# Mutating a nanobody against a restriction-modification specificity protein

Our target is a Type I restriction modification DNA specificity domain-containing protein from Cyanobacteriota.

Target sequence: MSYPVHPLQDVGESIFQGLSVSRYREKGGVSELIVNVKDLDSIYINQELETIEFSSTANIDRYRLRENDVVIAIRGSLLKSAVVTKTSQGGIAGQNVAIFRPKDVKIVSPGYIAVLMRSVWIKQTFLMLQQRSSTTLPSIRVSEIRSIKVPIPEMDIQNEIVQAFLLLEQYKSLSLEAIRTRENLIETFLAELLER

Starting nanobody: EVQLVESGGGLVQPGGSLRLSCAASGYDFGDFSMGWYRQAPGKGREFVAAILTLGFTFYADSVKGRFTISRDNSKNTVYLQMNSLRAEDTAVYYCAALDFYGTNKTYWGQGTQVTVSS

Folding the sequences together gives this model.
């Protein structure tokens, strides 16, 4: 019934924090795409990314994202996570995210990890870890990300979980569109009725 | 390449039943999650039901308990059994093949009309 759990570090090739952008930003420098927390709304990063100019002497390549990396918010809006795609690979990870790089995508799906990092039971883990912090802004250390234990079922189950998540996000999106349409009709009616 | 053909729509009285079928071709049927969506005149397309590759099912709240989605991989066919039909179920019903890997692309059939009228 239950699957044995593994620390993320055991199924990751590497787990690291993104670059402190403010320290290395330089007007007129080398232009790079950047991935930050605002880019993690969908579990796949396919949208247009912000460009930041960096000092030509900055060593930023170790923060460069690869396809199938999982980007996890560690400050601010926790429970956001997303997979780096062919569209978003080569971007630079910002400091408010951690990066989980899977050891073998045939054993651990990046999409599955992204879904798990958004789950309620991971949220409970993060809330417990934050209670030790005295800062006003919640944050999670990369060492704590490495130790998070996750179940690793067979790949067909991992893929089914990702499909279920994407379906339910689509359903949520369609429901929100219907609500906005109803709200727009009310506003149109008010405008027409109350127009002097 | 992917072709989806719906059938089984028609006119039915409130409280009646219909069974929709969707025959799939041009692809390995077992590799896709399948769904039913519907669109009433003047409204956006809405989710009705889905069945995933391992057989898990999901339903919109408005149809839960009344509609049942199923698939028969040997016939490359997905079904929607619609019971206790109501006037608000009147719509064109579309079969969908859901490719959530890589492209997040949905393939659509041409639709079948369901009309619930007394």
């Amino acid at each position: 019934m239950s699957y044995p759990v593994h620390p993320l570090q055991d199924v990751g090739e590497s787990i690291f924090q993104g670059l402190s952008v403010s320290r290395y930003r330089e007007k007129g420098g080398v232009s790079e795409l950047i991935v930050n927390v605002k880019d993690l709304d969908s579990i796949y990063i396919n949208q247009e990314l912000e460009t930041i100019e960096f000092s030509s002497t900055a060593n930023i390549d170790r923060y460069r994202l690869r396809e199938n990396d999982v980007v996890i918010a560690i400050r601010g809006s926790l429970l956001k996570s997303a997979v780096v795609t062919k569209t978003s690979q080569g971007g630079i990870a910002g400091q408010n995210v951690a990066i989980f790089r899977p050891k073998d995508v045939k054993i651990v799906s990046p999409g599955y990890i992204a879904v798990l990092m958004r789950s309620v039971w991971i949220k409970q883990t993060f809330l417990m870890l934050q209670q030790r912090s005295s800062t006003t802004l919640p944050s999670i250390r990369v060492s704590e990300i490495r130790s998070i234990k996750v179940p690793i079922p067979e790949m067909d189950i991992q893929n089914e979980i990702v499909q279920a998540f994407l379906l339910l996000e689509q359903y949520k999106s369609l429901s929100l569109e219907a609500i906005r349409t109803r709200e727009n009709l009310i506003e149109t009616f008010l405008a027409e009725l109350l127009e002097r | 390449e992917v072709q989806l053909v719906e059938s089984g729509g028609g006119l039915v009285q409130p409280g009646g039943s219909l069974r929709l079928s969707c025959a799939a071709s041009g692809y390995d049927f077992g590799d896709f999650s399948m769904g039913w969506y519907r669109q009433a005149p003047g409204k956006g397309r809405e989710f009705v039901a889905a069945i995933l590759t391992l057989g898990f099912t999901f339903y919109a709240d408005s149809v839960k308990g009344r509609f049942t989605i199923s698939r028969d991989n040997s016939k490359n066919t997905v079904y929607l059994q619609m019971n206790s039909l109501r006037a608000e179920d009147t719509a064109v019903y579309y079969c969908a093949a859901l490719d959530f890997y890589g492209t997040n692309k949905t393939y659509w059939g041409q639709g079948t009309q369901v009309t619930v009228s007394s």

Every structure and every effect on binding you meet here is a model's prediction, presumably a reasonable guess, and none has been measured.

## L52F

We begin in the nanobody's CDR2, where L52 rests against the target's E160, Q163 and A164, and we make it phenylalanine.

The mutant ranks far worse than the starting design, which remains our incumbent, the best design so far. The model cannot place the mutant with confidence. Perhaps a rigid ring is too bulky for the space leucine fills against the target helix.

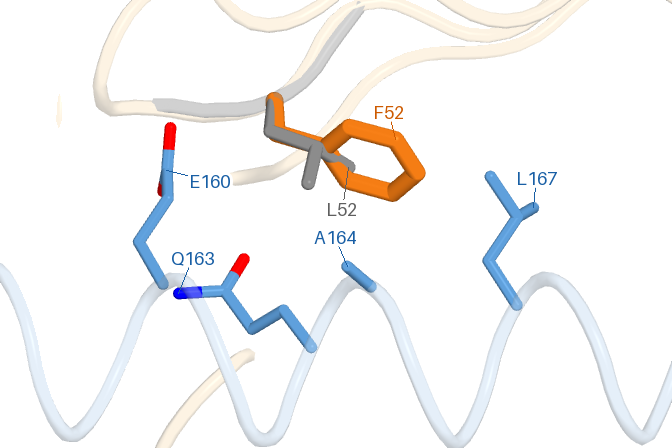
L52F laid onto the incumbent's pose, with the old side chain gray, the new one orange, and target residues E160, Q163, A164 and L167 blue. The close-ups each come from a single predicted structure, whose polar contacts are dashed; the description keeps to bonds found in a majority of the models.

## F56Y and F58V

Now take two CDR2 mutations together. F56, which touches target E160, gains a hydroxyl, while F58, which covers target A164, L167 and L168, shrinks to valine.

The result is a large predicted loss, with no reliable pose to inspect. Valine may leave that hydrophobic patch poorly covered, but we cannot separate its effect from the tyrosine's.

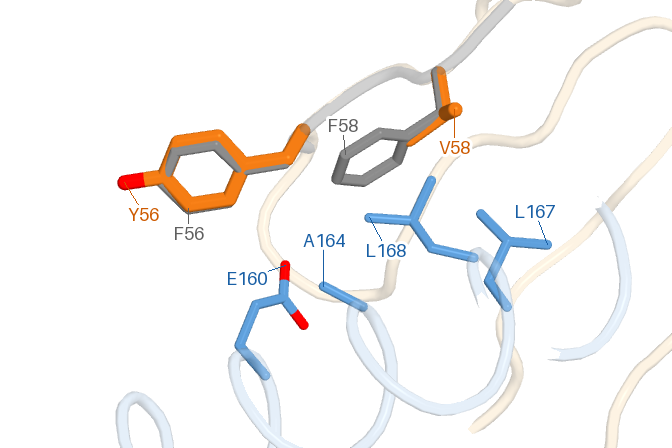
F56Y and F58V laid onto the incumbent's pose, beside target E160, A164, L167 and L168.

## S33D

In CDR1, S33 makes a hydrogen bond to target Q163. What happens if it becomes aspartate?

It ranks far worse, and its placement is uncertain. One plausible reason is the cost of burying a charge against a neutral glutamine, which cannot compensate for it.

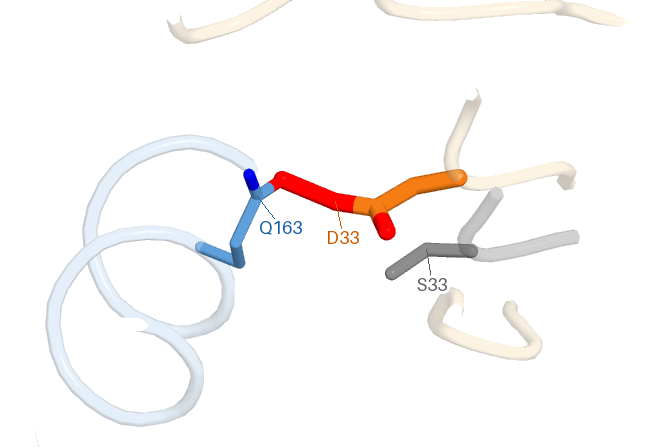
S33D beside target Q163.

## F100I and Y101S

Over in CDR3, F100 lies against target Q163, L166 and L167, while Y101 touches target N159 and hydrogen-bonds to Q163. They become isoleucine and serine.

This is a predicted loss, so the incumbent stays. We have no dependable view of the new contacts. Removing both rings probably gives up packing surface, though either mutation could be responsible.

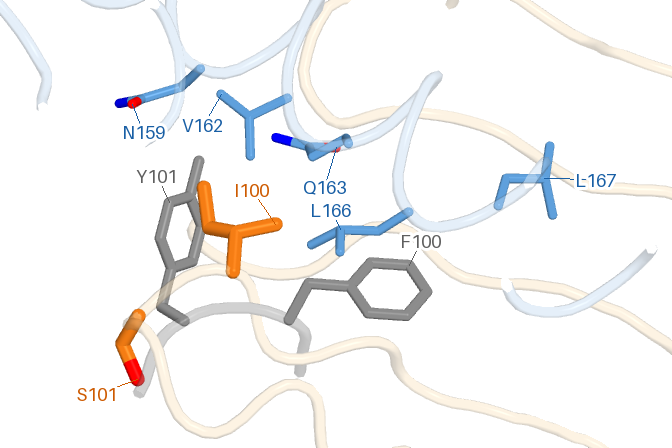
F100I and Y101S with target N159, V162, Q163, L166 and L167.

## F56K

Return to the nanobody's F56, lying against the target's acidic E160, and put a lysine there.

The predicted loss is large, and the model settles on no convincing pose. Lysine may surrender the ring's broad packing surface without forming a stable ion pair in exchange. Having an opposite charge nearby does not guarantee a useful contact.

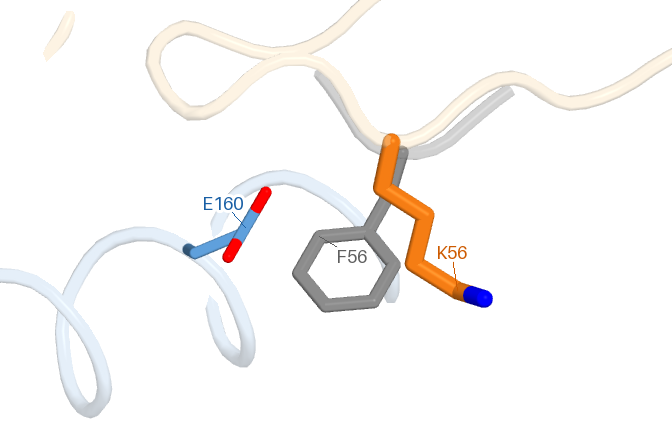
F56K next to target E160.

## T53K and L54K

Here two CDR2 neighbors become lysines. T53 hydrogen-bonds to target E160, and L54 touches target D156, I157 and E160. Each also has a backbone hydrogen bond with that glutamate.

The pair ranks far worse. With no trustworthy pose, we can only infer that long, flexible side chains disturb a closely fitted loop, despite the acidic surroundings. We cannot say which lysine matters more.

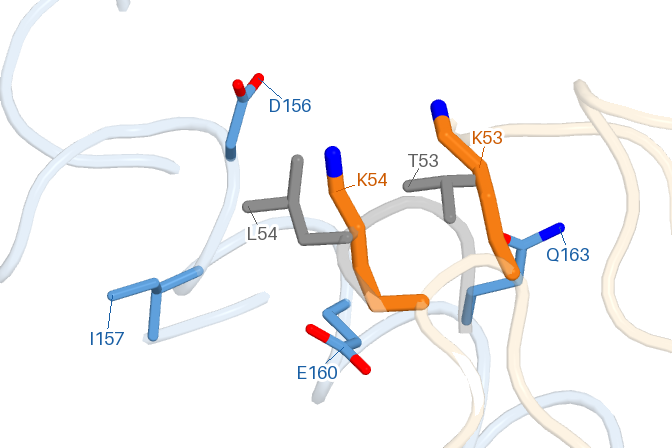
T53K and L54K with target D156, I157, E160 and Q163.

## F100V

This mutant changes only F100, the CDR3 ring on target Q163, L166 and L167, to valine.

We get a large predicted loss and an unreliable complex. Valine is hydrophobic too, but it is probably too short to reach across the target's leucines as phenylalanine does.

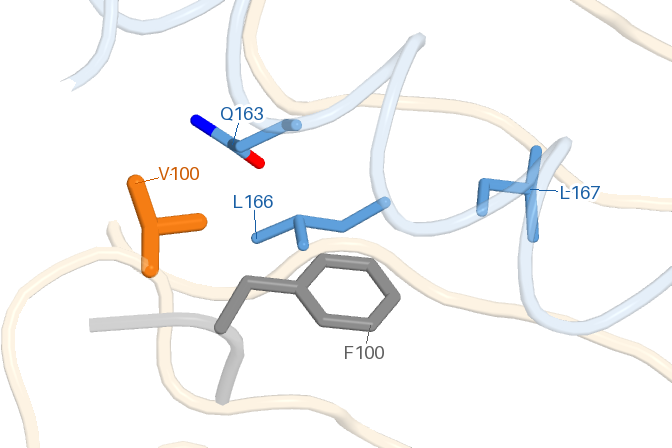
F100V laid onto the incumbent's pose, near target Q163, L166 and L167.

## F58Y

The nanobody's F58 sits on target A164, L167 and L168. Tyrosine keeps its ring and adds a hydroxyl.

That mutant ranks far worse, and the model is unsure where it docks. A likely explanation is that this nonpolar patch offers the hydroxyl neither room nor a hydrogen-bond partner.

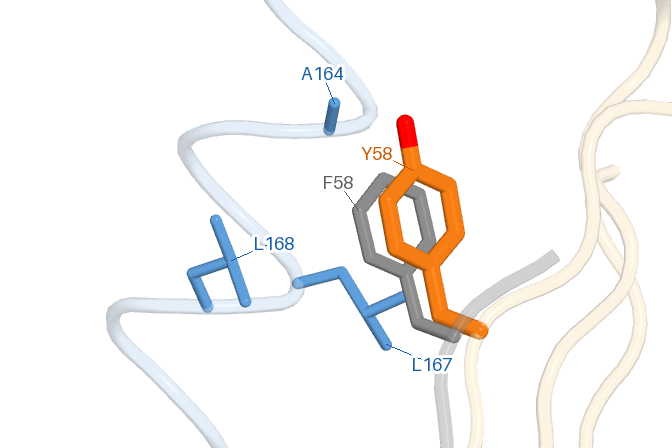
F58Y against target A164, L167 and L168.

## L54I

Next, CDR2's L54, in contact with target D156, I157 and E160, becomes its isomer, isoleucine.

A large predicted loss follows, leaving the starting design as incumbent. No firm pose shows us why, but moving the branch closer to the backbone may crowd the loop or spoil its fit.

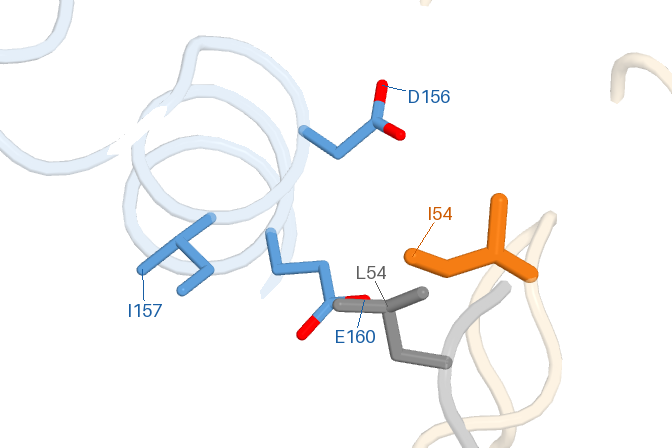
L54I with target D156, I157 and E160.

## G102P

Consider G102 in CDR3, which has no consistent contact with the target. We replace it with proline.

The mutant ranks better and becomes the incumbent. The proline makes no steady contact either, but its neighbor Y101 now leans on target Y44. Proline restricts the backbone, so it may hold the loop in a shape that suits this surface.

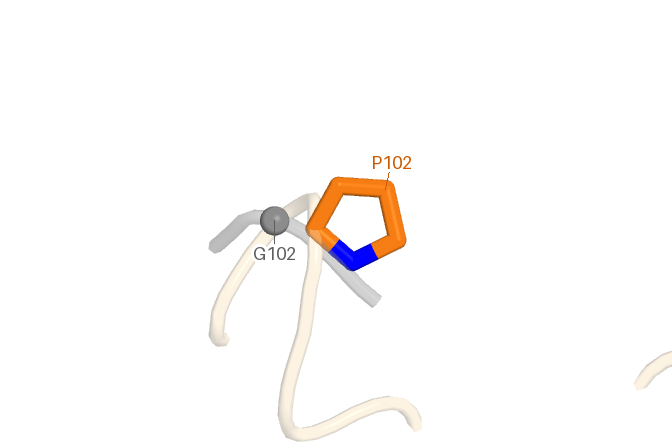
G102P, with no target residue close enough to be drawn.

## L98H

With P102 in place, we change CDR3's L98, which only grazes target Q163 and L167, to histidine.

This one ranks worse, and we keep leucine. H98 does pack against target L167, but the nanobody's framework pays elsewhere: Y37 stops packing on target Q170, A60 loses target Y171, and D61 loses its backbone hydrogen bond to the same tyrosine. The histidine may shift the whole nanobody, trading distant contacts for a local one.

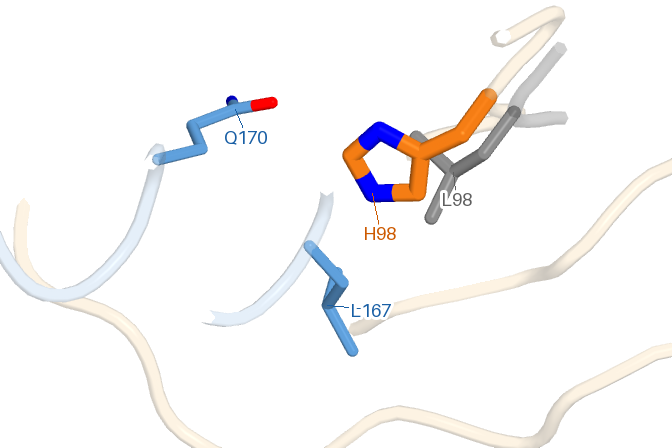
L98H near target L167 and Q170.

## L54H and Y101F

This mutant spans two loops. L54, on target D156, I157 and E160, becomes histidine. Y101, which in the incumbent touches target Y44 and T85, becomes phenylalanine.

Together they bring a large predicted loss, and the binding pose is unresolved. Position 54 is a reasonable suspect, given its sensitivity to isoleucine, but the missing hydroxyl at 101 could also contribute.

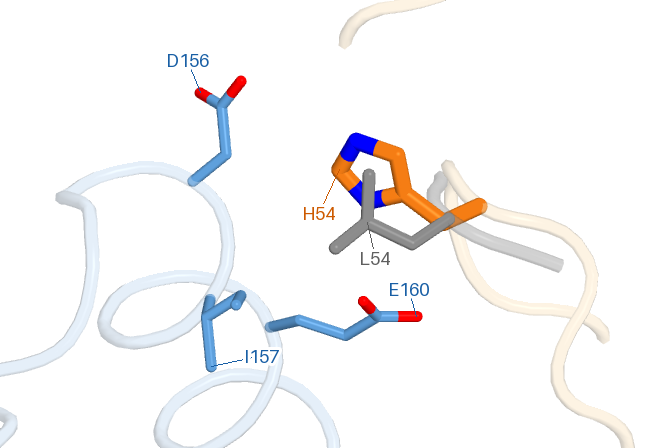
L54H beside target D156, I157 and E160.

## Y101G

Suppose we remove the nanobody's Y101 side chain altogether, along with its packing on target Y44 and T85.

That is a predicted gain, and we carry G101 forward. Glycine only brushes target Y44 and L166, but the nanobody's P102 now settles against Y44, and its F100 gains a backbone hydrogen bond to target Q163. Glycine's small size and backbone freedom seem to let its neighbors fit more closely.

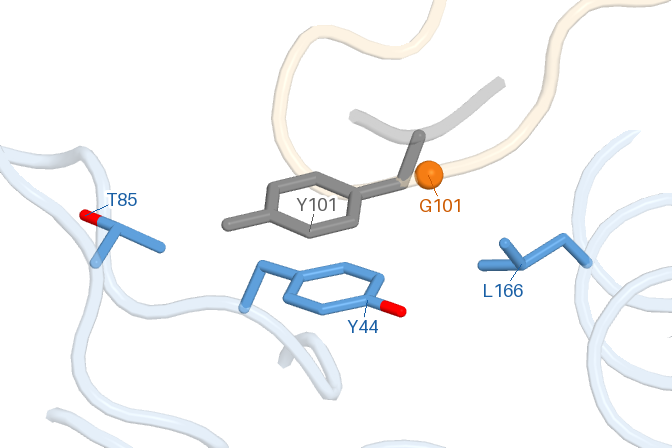
Y101G with target Y44, T85 and L166.

## P102G

The nanobody's P102 now rests on target Y44 and has a backbone hydrogen bond with target N46. We turn it back into glycine.

The reversion ranks worse, so proline stays. G102 holds no lasting contact with the target. Adjacent glycines probably leave the loop too mobile, and the ring that met Y44 is gone.

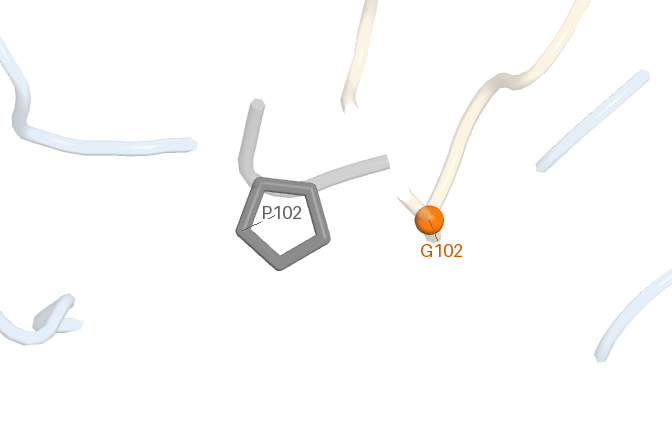
P102G, with the old binder laid onto the new pose and no target residue close enough to be drawn.

## S33P and F56R

In the incumbent, S33 only skims target Q163, and F56 still lies on target E160. They become proline and arginine.

The pair ranks better, and both mutations are kept. P33 packs against Q163, while R56 preserves the packing on E160 and adds a salt bridge. The nanobody's L52 lets go of E160, and its T53 moves its hydrogen bonds from E160 to Q163, packing there too.

Why might arginine fit where lysine ranks far worse? Its flat guanidinium group can both pack and pair with a carboxylate. But it arrives with a proline that may reshape the site, so neither mutation alone gets the credit.

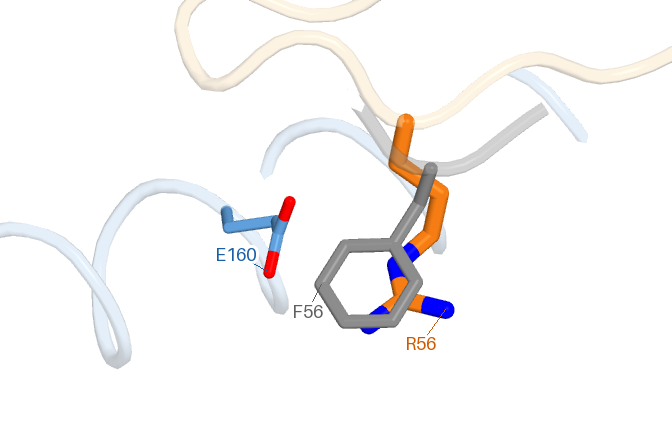
F56R beside target E160.

## S33P, F56R, Y101G and G102P together

The best design overall carries these four mutations. It ranks far better than the start, and its predicted interface is confident.

Final nanobody: EVQLVESGGGLVQPGGSLRLSCAASGYDFGDFPMGWYRQAPGKGREFVAAILTLGRTFYADSVKGRFTISRDNSKNTVYLQMNSLRAEDTAVYYCAALDFGPTNKTYWGQGTQVTVSS

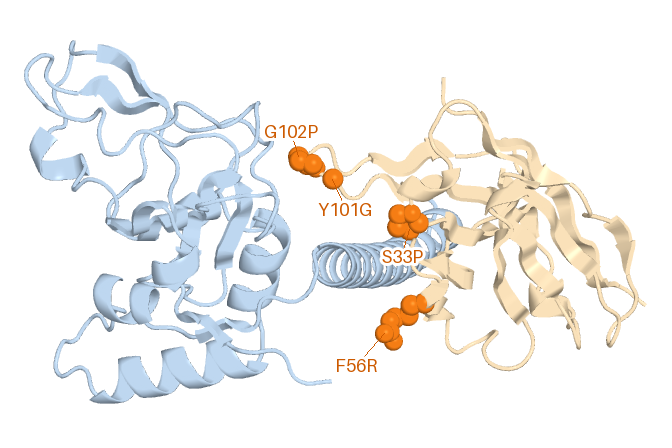
The whole final complex, with the target pale blue, the binder pale orange, and side chains that differ from the start as orange spheres.

So what does this target want? The predictions favor a binder that covers the target's helical surface from D156 to L174, with hydrophobic side chains around L167. On the nanobody, that means phenylalanine at 58 and 100, supported by F47 and A50, and leucine at 52 and 54 farther along the helix. The nanobody's Y37 and T106 hydrogen-bond to target Q170, though no mutant tests them, or F47 and A50.

Around target E160 and Q163, the predictions favor the binder's R56 and P33 as a pair, with T53 supplying hydrogen bonds. Toward target Y44 and N46, they favor glycine followed by proline at binder positions 101 and 102, apparently for the loop shape these allow.

They disfavor, on the binder, aspartate at 33, phenylalanine at 52, lysine at 56, histidine at 98 and a short side chain such as valine at 100. They also counsel care with conservative mutations where the fit is close: L54I and F58Y each bring a large predicted loss.